# Editing an antibody Fv against a bacterial UPF0033 domain protein

The starting design is an antibody Fv of 226 residues, made of a heavy and a light variable domain. Its target is a bacterial UPF0033 domain-containing protein, on which it has no reliably predicted position. All structures and outcomes here come from computation, with designs ranked by their predicted interfaces and no affinity measured.

Target sequence: MMSHFDVELDTSGLNCPLPVLKARKALAEMTAGQRLHLIVTDAGANKDIPAFSKMTGNPLIETNEQDGKLHFILEKGAV

Starting design: VH: QVQLVQSGAEVKKPGASVKVSCKAFGYTFTESIMHWVRQAPGQGLEWVGWIVPEFGWTNYAQKFQGRVTMTRDTSISTAYMELSRLRSDDTAVYYCARMDIALFALDIWGQGTMVTVSS VL: DIQMTQSPSSVSASVGDRVTIACRASESVDRILNWYQQRPGKAPQLLIYAASRLQSGVPSRFSGSGSGTDFTLTINSLQPEDFATYYCQQSYQSTLTFGGGTKLEIK

Predicted structure:
């Protein structure tokens, strides 16, 4: 069961680096504390999304994998 | 206006390296992907690789793996492509091109940099 | 990598003609297929993205269609400035690939 989220972004079928860059754009439009549910099919996201979270200060709250899809919950950081 | 301005033409000998620069104007350099595409005289377009300027992440076409290095300097909005161990079939015009992530397409191209490798 | 095959490799046509250029991908690229025009001595320019969407400033005589593996660029009522080389290109994978190009020449 996924944690609460405010925005959902499905990047299924897109490969590195597109899911990260679309997540970056979505988060830029969000207010601090809001949560983004990011759906990715590219296995490279297992490395990319944690790295993105650390680099940008948008905490990675949850990761999950189900039926060939990777699910991430990212929280919009304070800056 | 949005544009990409590349460094000037280069003449090199086989075995040398070349580093081409691409300066971005009129948009936020770190919000897009920079691609490099080459075109040998009379030939088609060939993708060399990309760099994500914000993070410095790169991906290269298999054919160039081990010979190409893409870098950037975000303080001056400039991307670089360095190709080493040059050979005559590397003679081409090298383009930088911005990928707009909403379009997933190369919407802005540099003017091209001719690199000539002659023995 | 996904291979992109264009046909024909060249075509001769007259001003006012309708021209159709085909692009085939070796595996599905969904609708993530772009078309570029390159006039002699110039950098390529984006014409169409997402298979069928016209880039800003591109005349309506250009149209694109297709999804999956089979795509078409159509130019209705050719103008003198349309004599150029056209490339398809997929952005579906992390690696980009271009078609071999179609040279459109004046008859």
């Amino acid at each position: 069961m996924m944690s609460h989220f405010d925005v959902e972004l499905d990047t299924s079928g897109l490969n590195c680096p597109l899911p990260v860059l679309k997540a970056r754009k979505a988060l830029a439009e969000m207010t601090a504390g809001q949560r983004l549910h990011l759906i990715v099919t590219d296995a490279g996201a297992n490395k990319d999304i944690p790295a993105f979270s650390k680099m940008t200060g948008n905490p990675l709250i949850e990761t999950n994998e189900q039926d060939g899809k990777l699910h991430f919950i990212l929280e919009k950081g304070a800056v | 206006q949005v544009q990409l301005v590349q460094s000037g033409a280069e003449v090199k000998k086989p075995g040398a390296s070349v580093k081409v620069s691409c300066k971005a104007f009129g948009y936020t350099f770190t919000e897009s992907i920079m691609h490099w595409v080459r075109q040998a005289p009379g030939q088609g377009l060939e993708w060399v690789g990309w760099i994500v300027p914000e993070f410095g992440w790169t991906n290269y076409a298999q054919k160039f793996q081990g010979r190409v290095t893409m870098t950037r300097d975000t303080s001056i909005s400039t991307a670089y492509m360095e190709l080493s161990r040059l050979r005559s079939d590397d003679t081409a015009v090298y383009y930088c091109a911005r990928m707009d992530i909403a379009l997933f397409a190369l919407d802005i191209w540099g003017q091209g940099t001719m690199v000539t490798v002659s023995s | 990598d996904i291979q992109m095959t264009q046909s024909p490799s060249s075509v001769s046509a007259s001003v006012g003609d309708r021209v159709t250029i085909a692009c085939r991908a070796s595996e599905s690229v969904d609708r993530i297929l772009n078309w570029y025009q390159q006039r002699p001595g110039k950098a390529p320019q984006l014409l169409i993205y997402a298979a069928s969407r016209l880039q800003s400033g591109v005349p309506s005589r250009f149209s694109g269609s297709g999804s999956g593996t089979d795509f078409t660029l159509t130019i209705n009522s050719l103008q003198p400035e349309d004599f150029a080389t056209y490339y398809c290109q997929q952005s579906y994978q992390s690696t980009l690939t271009f078609g071999g190009g179609t040279k459109l020449e004046i008859k």

Binder residues are labelled heavy or light and numbered sequentially along each chain, not by an antibody convention. Each step makes one edit to the running best, initially the starting design.

## 1. Heavy I33W

Consider heavy I33W: relative to the running best, predicted affinity is lowered. A large indole replaces a branched aliphatic side chain in CDR-H1 and may be too bulky, although neither version is placed reliably enough for contacts to show this. Heavy Ile33 stays.

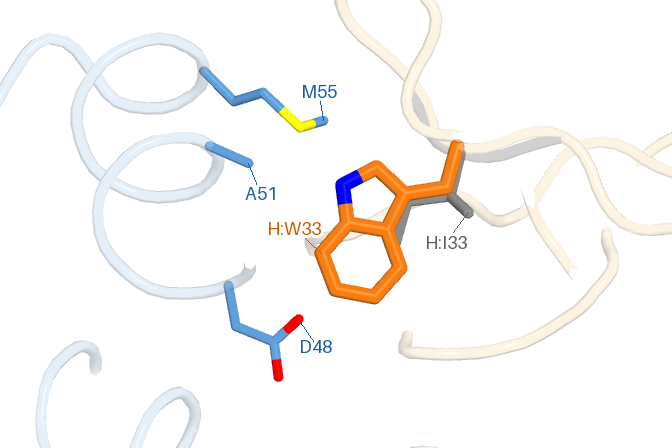
Heavy I33W near target Asp48, Ala51 and Met55, with the old binder laid onto the new pose, the old side chain gray, the new one orange and target residues blue. Dashes in these pictures mark polar contacts in a single prediction; some don't hold up in repeat predictions, and the text doesn't count them.

## 2. Heavy T30Q

With heavy T30Q, the predicted affinity of the running best is retained. This CDR-H1 side chain grows longer while remaining polar. The binding position is uncertain before and after, and the edit is not kept.

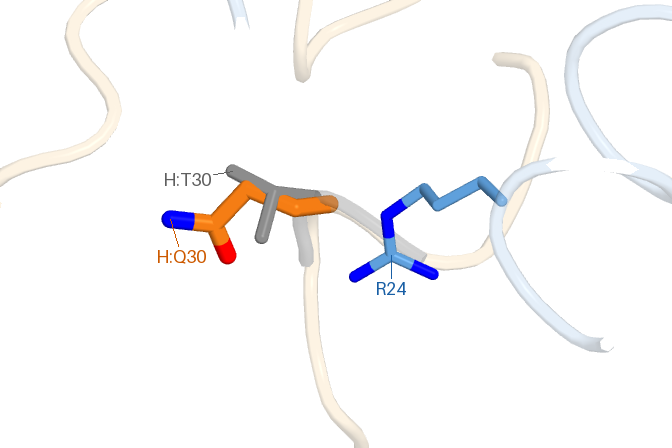
Heavy T30Q, shown with target Arg24.

## 3. Heavy F55L

Heavy F55L moves predicted binding neither up nor down. Leucine preserves the hydrophobic character of this CDR-H2 position without the ring, but there is no dependable pose in which to compare them. Heavy Phe55 remains.

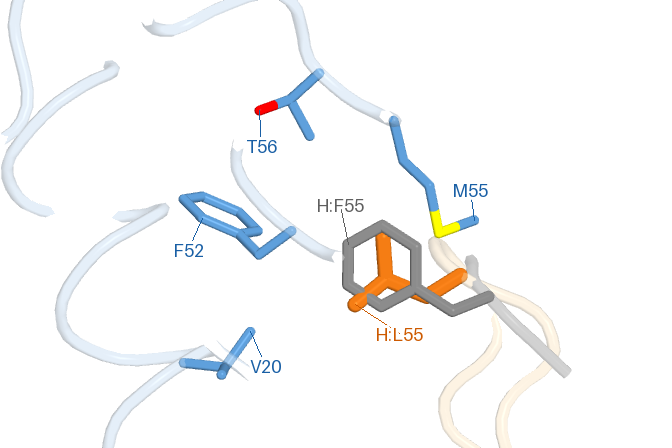
Heavy F55L, shown with target Val20, Phe52, Met55 and Thr56.

## 4. Heavy F55W

Given heavy F55W, the binder is predicted to bind less readily. Since the smaller leucine is tolerated, tryptophan's size or its polar ring NH may be responsible. The pose is still too uncertain to tell, and the edit is dropped.

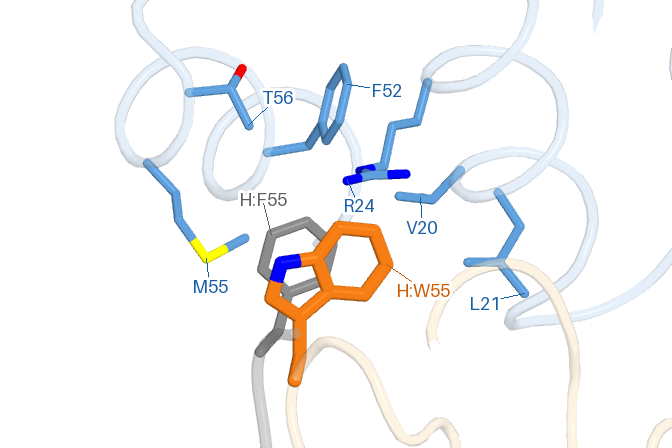
Heavy F55W, shown with target Val20, Leu21, Arg24, Phe52, Met55 and Thr56.

## 5. Heavy F104M

Consider heavy F104M: predicted affinity rises above that of the running best. The Fv now adopts a credible pose, in which heavy Met104 of CDR-H3 rests against target Leu14 and Leu18. A flexible, nonpolar chain plausibly fits these leucines better than a rigid ring, though the phenylalanine has no reliable contacts for comparison. The edit is carried forward.

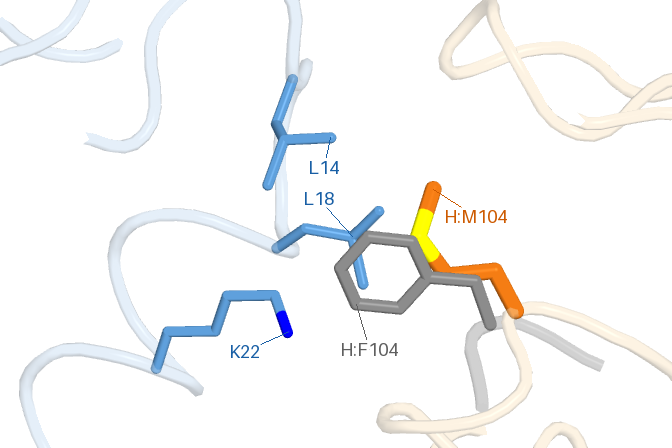
Heavy F104M, shown with target Leu14, Leu18 and Lys22.

## 6. Light I32L

With light I32L, predicted affinity holds level. In CDR-L1, light Ile32 only grazes target Leu14, and its isomer leucine makes no consistent target contact. So marginal a contact apparently costs little to lose. Light Ile32 stays.

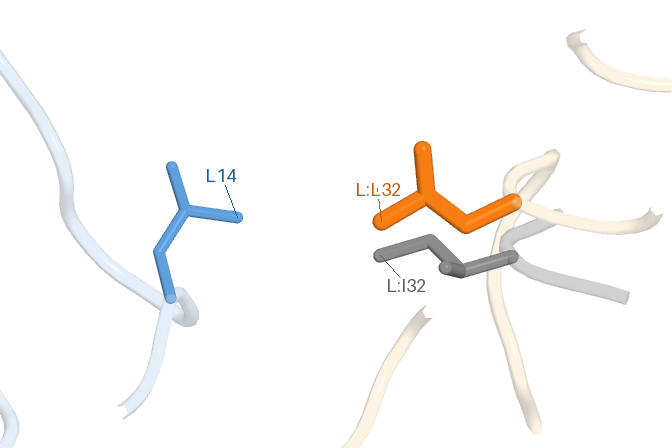
Light I32L, shown with target Leu14.

## 7. Heavy F55Y

Heavy F55Y sends predicted binding sharply downward. Heavy Phe55 lies against target Phe52, Met55 and Thr56, a largely nonpolar helical patch, whereas the tyrosine variant cannot be placed reliably. Tyrosine adds only a hydroxyl, but burying a polar group without a hydrogen-bond partner is costly. Together with the earlier leucine and tryptophan results, this suggests a site suited to nonpolar side chains no larger than phenylalanine. The edit is discarded.

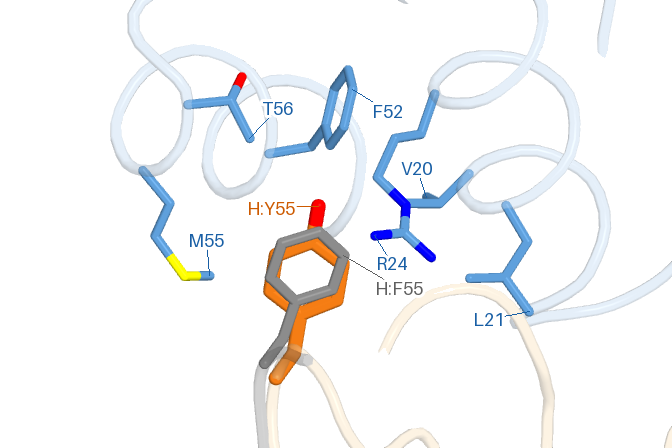
Heavy F55Y, shown with target Val20, Leu21, Arg24, Phe52, Met55 and Thr56.

## 8. Heavy W50T

Given heavy W50T, the binder is expected to bind far less readily. Heavy Trp50 in CDR-H2 covers target loop residues Cys16 and Pro17, and with threonine the pose becomes uncertain. Aromatic faces pair well with proline rings, and a small, polar side chain probably cannot replace that surface. Heavy Trp50 stays.

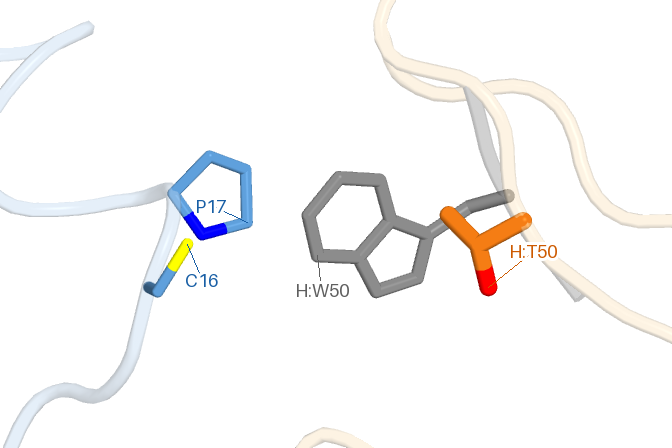
Heavy W50T, shown with target Cys16 and Pro17.

## 9. Light Y92F

Consider light Y92F: predicted affinity is neither raised nor lowered. This CDR-L3 residue hydrogen-bonds to target Asn15 through its backbone, so the bond survives removal of the side-chain hydroxyl. Elsewhere, heavy Ile101 gains a backbone hydrogen bond to target Lys22, while heavy Val52 loses contact with target Leu21. These shifts may offset each other. The edit is not kept.

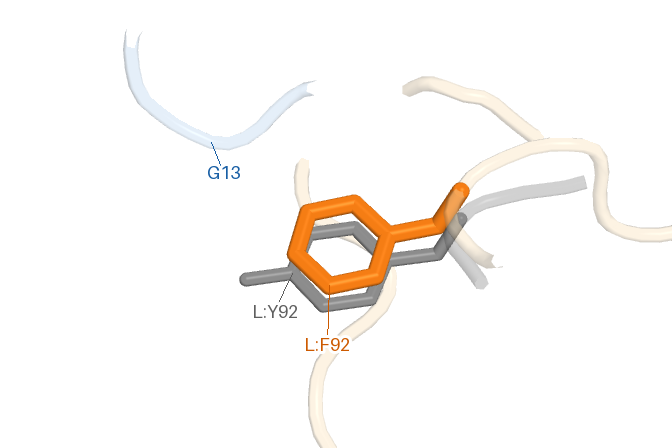
Light Y92F, shown with target Gly13.

## 10. Heavy W50M

With heavy W50M, predicted affinity is greatly diminished versus the running best. The arrangement that sets heavy Trp50 against target Cys16 and Pro17 again gives way to an uncertain pose. Because nonpolar methionine fares as poorly as threonine, hydrophobicity alone seems insufficient, and the broad, flat indole is probably what matters. Tryptophan is retained.

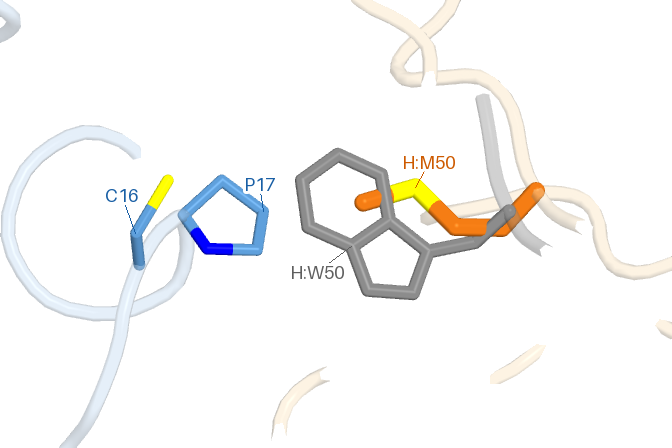
Heavy W50M, shown with target Cys16 and Pro17.

## 11. Light Q93K

Light Q93K moves predicted binding upward. The edit replaces a neutral amide in CDR-L3 with a positive charge. Both glutamine and lysine merely brush target Asn15, so the contacts do not explain the gain. Light Lys93 joins heavy Met104 in the running best.

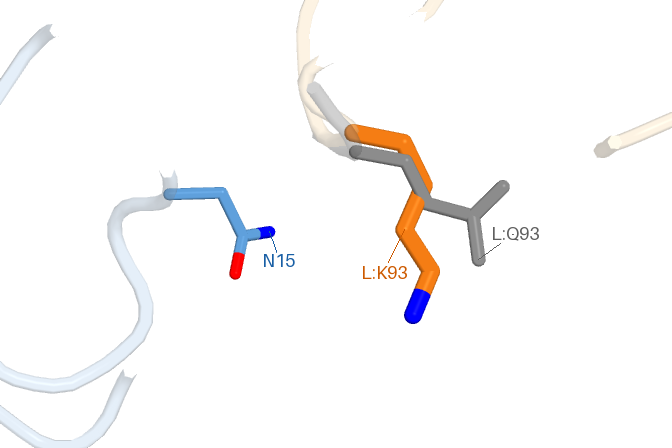
Light Q93K, shown with target Asn15.

## 12. Heavy A102D

Given heavy A102D, the binder is predicted to bind more readily. Heavy Ala102 in CDR-H3 has no lasting contact with the target, but aspartate forms salt bridges with target Lys22 and Lys25. These lysines sit about one helical turn apart, which lets a single carboxylate reach both. This charge pairing is the likely source of the gain, and the edit is carried forward.

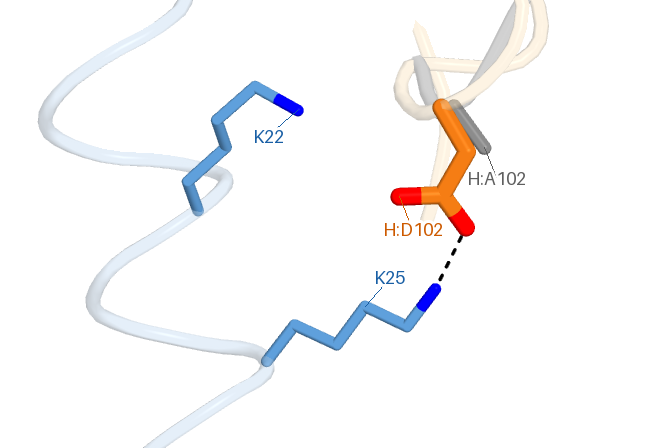
Heavy A102D, shown with target Lys22 and Lys25.

## 13. Heavy W57Q

Consider heavy W57Q: predicted affinity falls far below that of the running best. Heavy Trp57 in CDR-H2 spans target Val20, Asp48 and Met55, linking helical segments that are distant in sequence. Glutamine gives up those contacts and only skims target Cys16 and Pro17. The smaller, polar amide presumably leaves bare the surface that the indole covers. The edit is discarded.

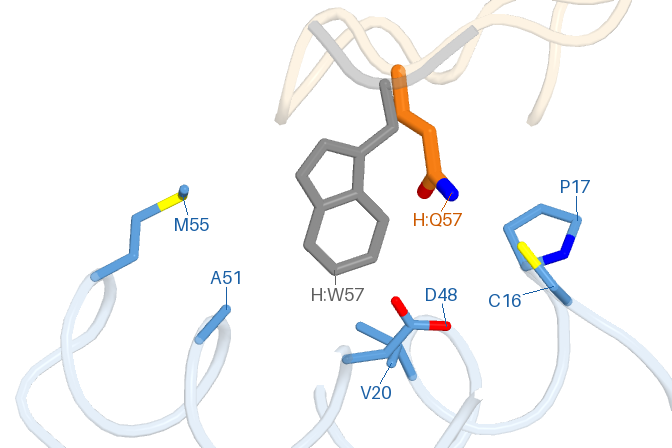
Heavy W57Q, shown with target Cys16, Pro17, Val20, Asp48, Ala51 and Met55.

## 14. Heavy V52Y

With heavy V52Y, predicted affinity is diminished. Either side chain at this CDR-H2 position sits against target Pro17 and Leu21, but with tyrosine present, heavy Ile101 loses its packing against target Lys22. The ring finds no new partner and may disturb the fit of CDR-H3, so an edit's cost can appear away from the edited residue. Heavy Val52 stays.

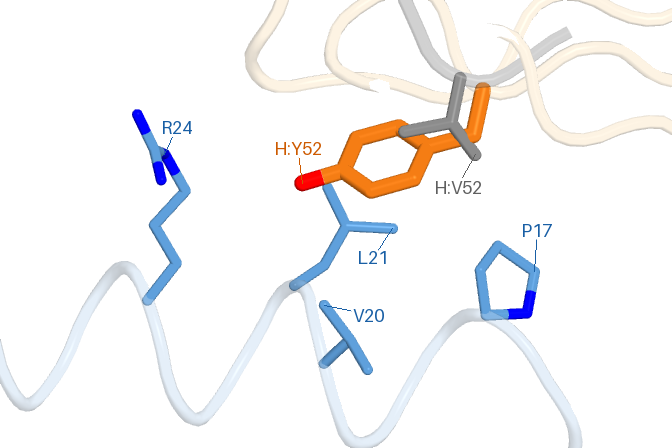
Heavy V52Y, shown with target Pro17, Val20, Leu21 and Arg24.

## 15. Heavy I101V

Heavy I101V leaves predicted binding about where it is. Valine, one carbon smaller, no longer reaches target Leu18 from CDR-H3. It still meets target Leu21 and Lys22 and keeps the backbone hydrogen bond to that lysine, which appears to be enough. The running best keeps heavy Ile101.

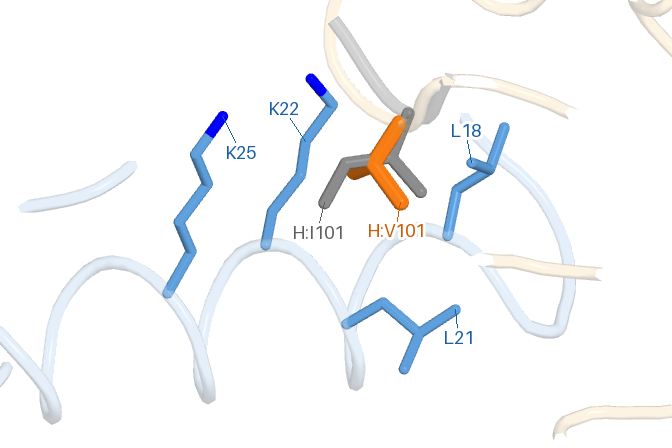
Heavy I101V, shown with target Leu18, Leu21, Lys22 and Lys25.

## 16. Heavy M104I

Given heavy M104I, the binder is expected to bind more readily. Methionine contacts target Leu14 and Leu18, while isoleucine engages only Leu18, so added contacts cannot account for the gain. A compact, branched side chain may fit more snugly or lose less freedom on binding. A preference for compactness would also fit phenylalanine ranking below both. Heavy Ile104 is carried forward.

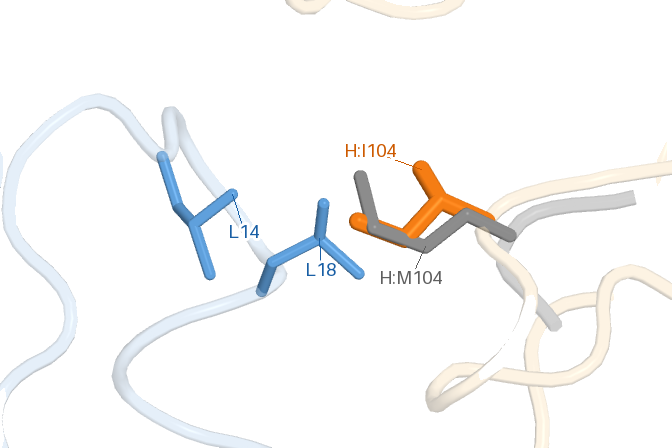
Heavy M104I, shown with target Leu14 and Leu18.

## 17. Heavy T30Y

Consider heavy T30Y: predicted affinity is essentially unchanged. Threonine hardly reaches target Arg24, whereas tyrosine lies against it. Glutamine is also neutral here, which suggests a peripheral position where extra contact adds little. The edit is not kept.

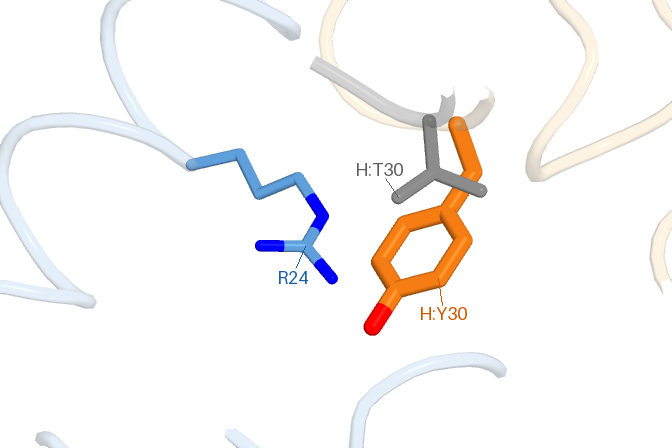
Heavy T30Y, shown with target Arg24.

## 18. Light I32F

With light I32F, the predicted affinity of the running best is retained. Phenylalanine turns a glancing contact with target Leu14 into a fuller one. Neither losing this contact with leucine nor enlarging it changes the outcome, so it probably contributes little. Light Ile32 stays.

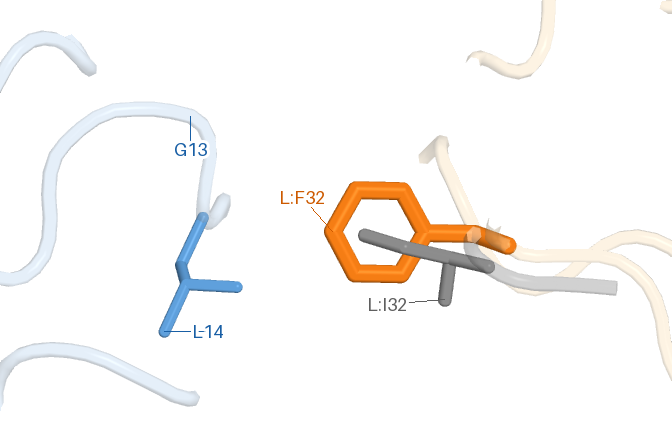
Light I32F, shown with target Gly13 and Leu14.

## The final design

The overall best is the design from step 16, which differs from the start by heavy A102D, heavy F104I (by way of methionine) and light Q93K. Its predicted binding is far better than that of the start, and its interface is modelled with confidence.

Final design: VH: QVQLVQSGAEVKKPGASVKVSCKAFGYTFTESIMHWVRQAPGQGLEWVGWIVPEFGWTNYAQKFQGRVTMTRDTSISTAYMELSRLRSDDTAVYYCARMDIDLIALDIWGQGTMVTVSS VL: DIQMTQSPSSVSASVGDRVTIACRASESVDRILNWYQQRPGKAPQLLIYAASRLQSGVPSRFSGSGSGTDFTLTINSLQPEDFATYYCQQSYKSTLTFGGGTKLEIK

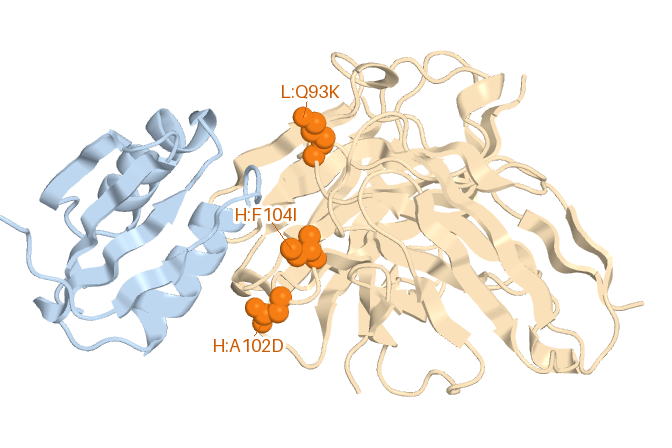
The whole final complex, with the target pale blue, the binder pale orange and the side chains that differ from the start as orange spheres.

## What this target wants from a binder

The predictions favor a nonpolar core supplied by the heavy chain. Its most sensitive tested positions are the CDR-H2 aromatics: heavy Trp50 over target Cys16 and Pro17, heavy Phe55 against target Phe52, Met55 and Thr56, and heavy Trp57 across target Val20, Asp48 and Met55. Compact aliphatic residues complete the core, with heavy Ile33 and Val52 at target Pro17 and Leu21, and heavy Ile104 at target Leu18. Heavy position 101 accepts isoleucine or valine against target Leu21 and Lys22.

Around this core, the predictions favor acidic side chains facing the target's basic helical residues. Heavy Asp102 pairs with target Lys22 and Lys25, and heavy Glu54, untested by any edit, forms a salt bridge with target Arg24. The light chain adds hydrogen bonds, from the backbone of light Tyr92 to target Asn15 and from light Ser94 to the backbone of target Cys16. Lysine is preferred to glutamine at light position 93, for reasons that remain unclear.

The predictions disfavor large rings at heavy positions 33, 52 and 104, tyrosine or tryptophan at heavy position 55, and the smaller replacements tried for heavy Trp50 and Trp57. Extra contact at heavy position 30 or light position 32 brings no predicted benefit.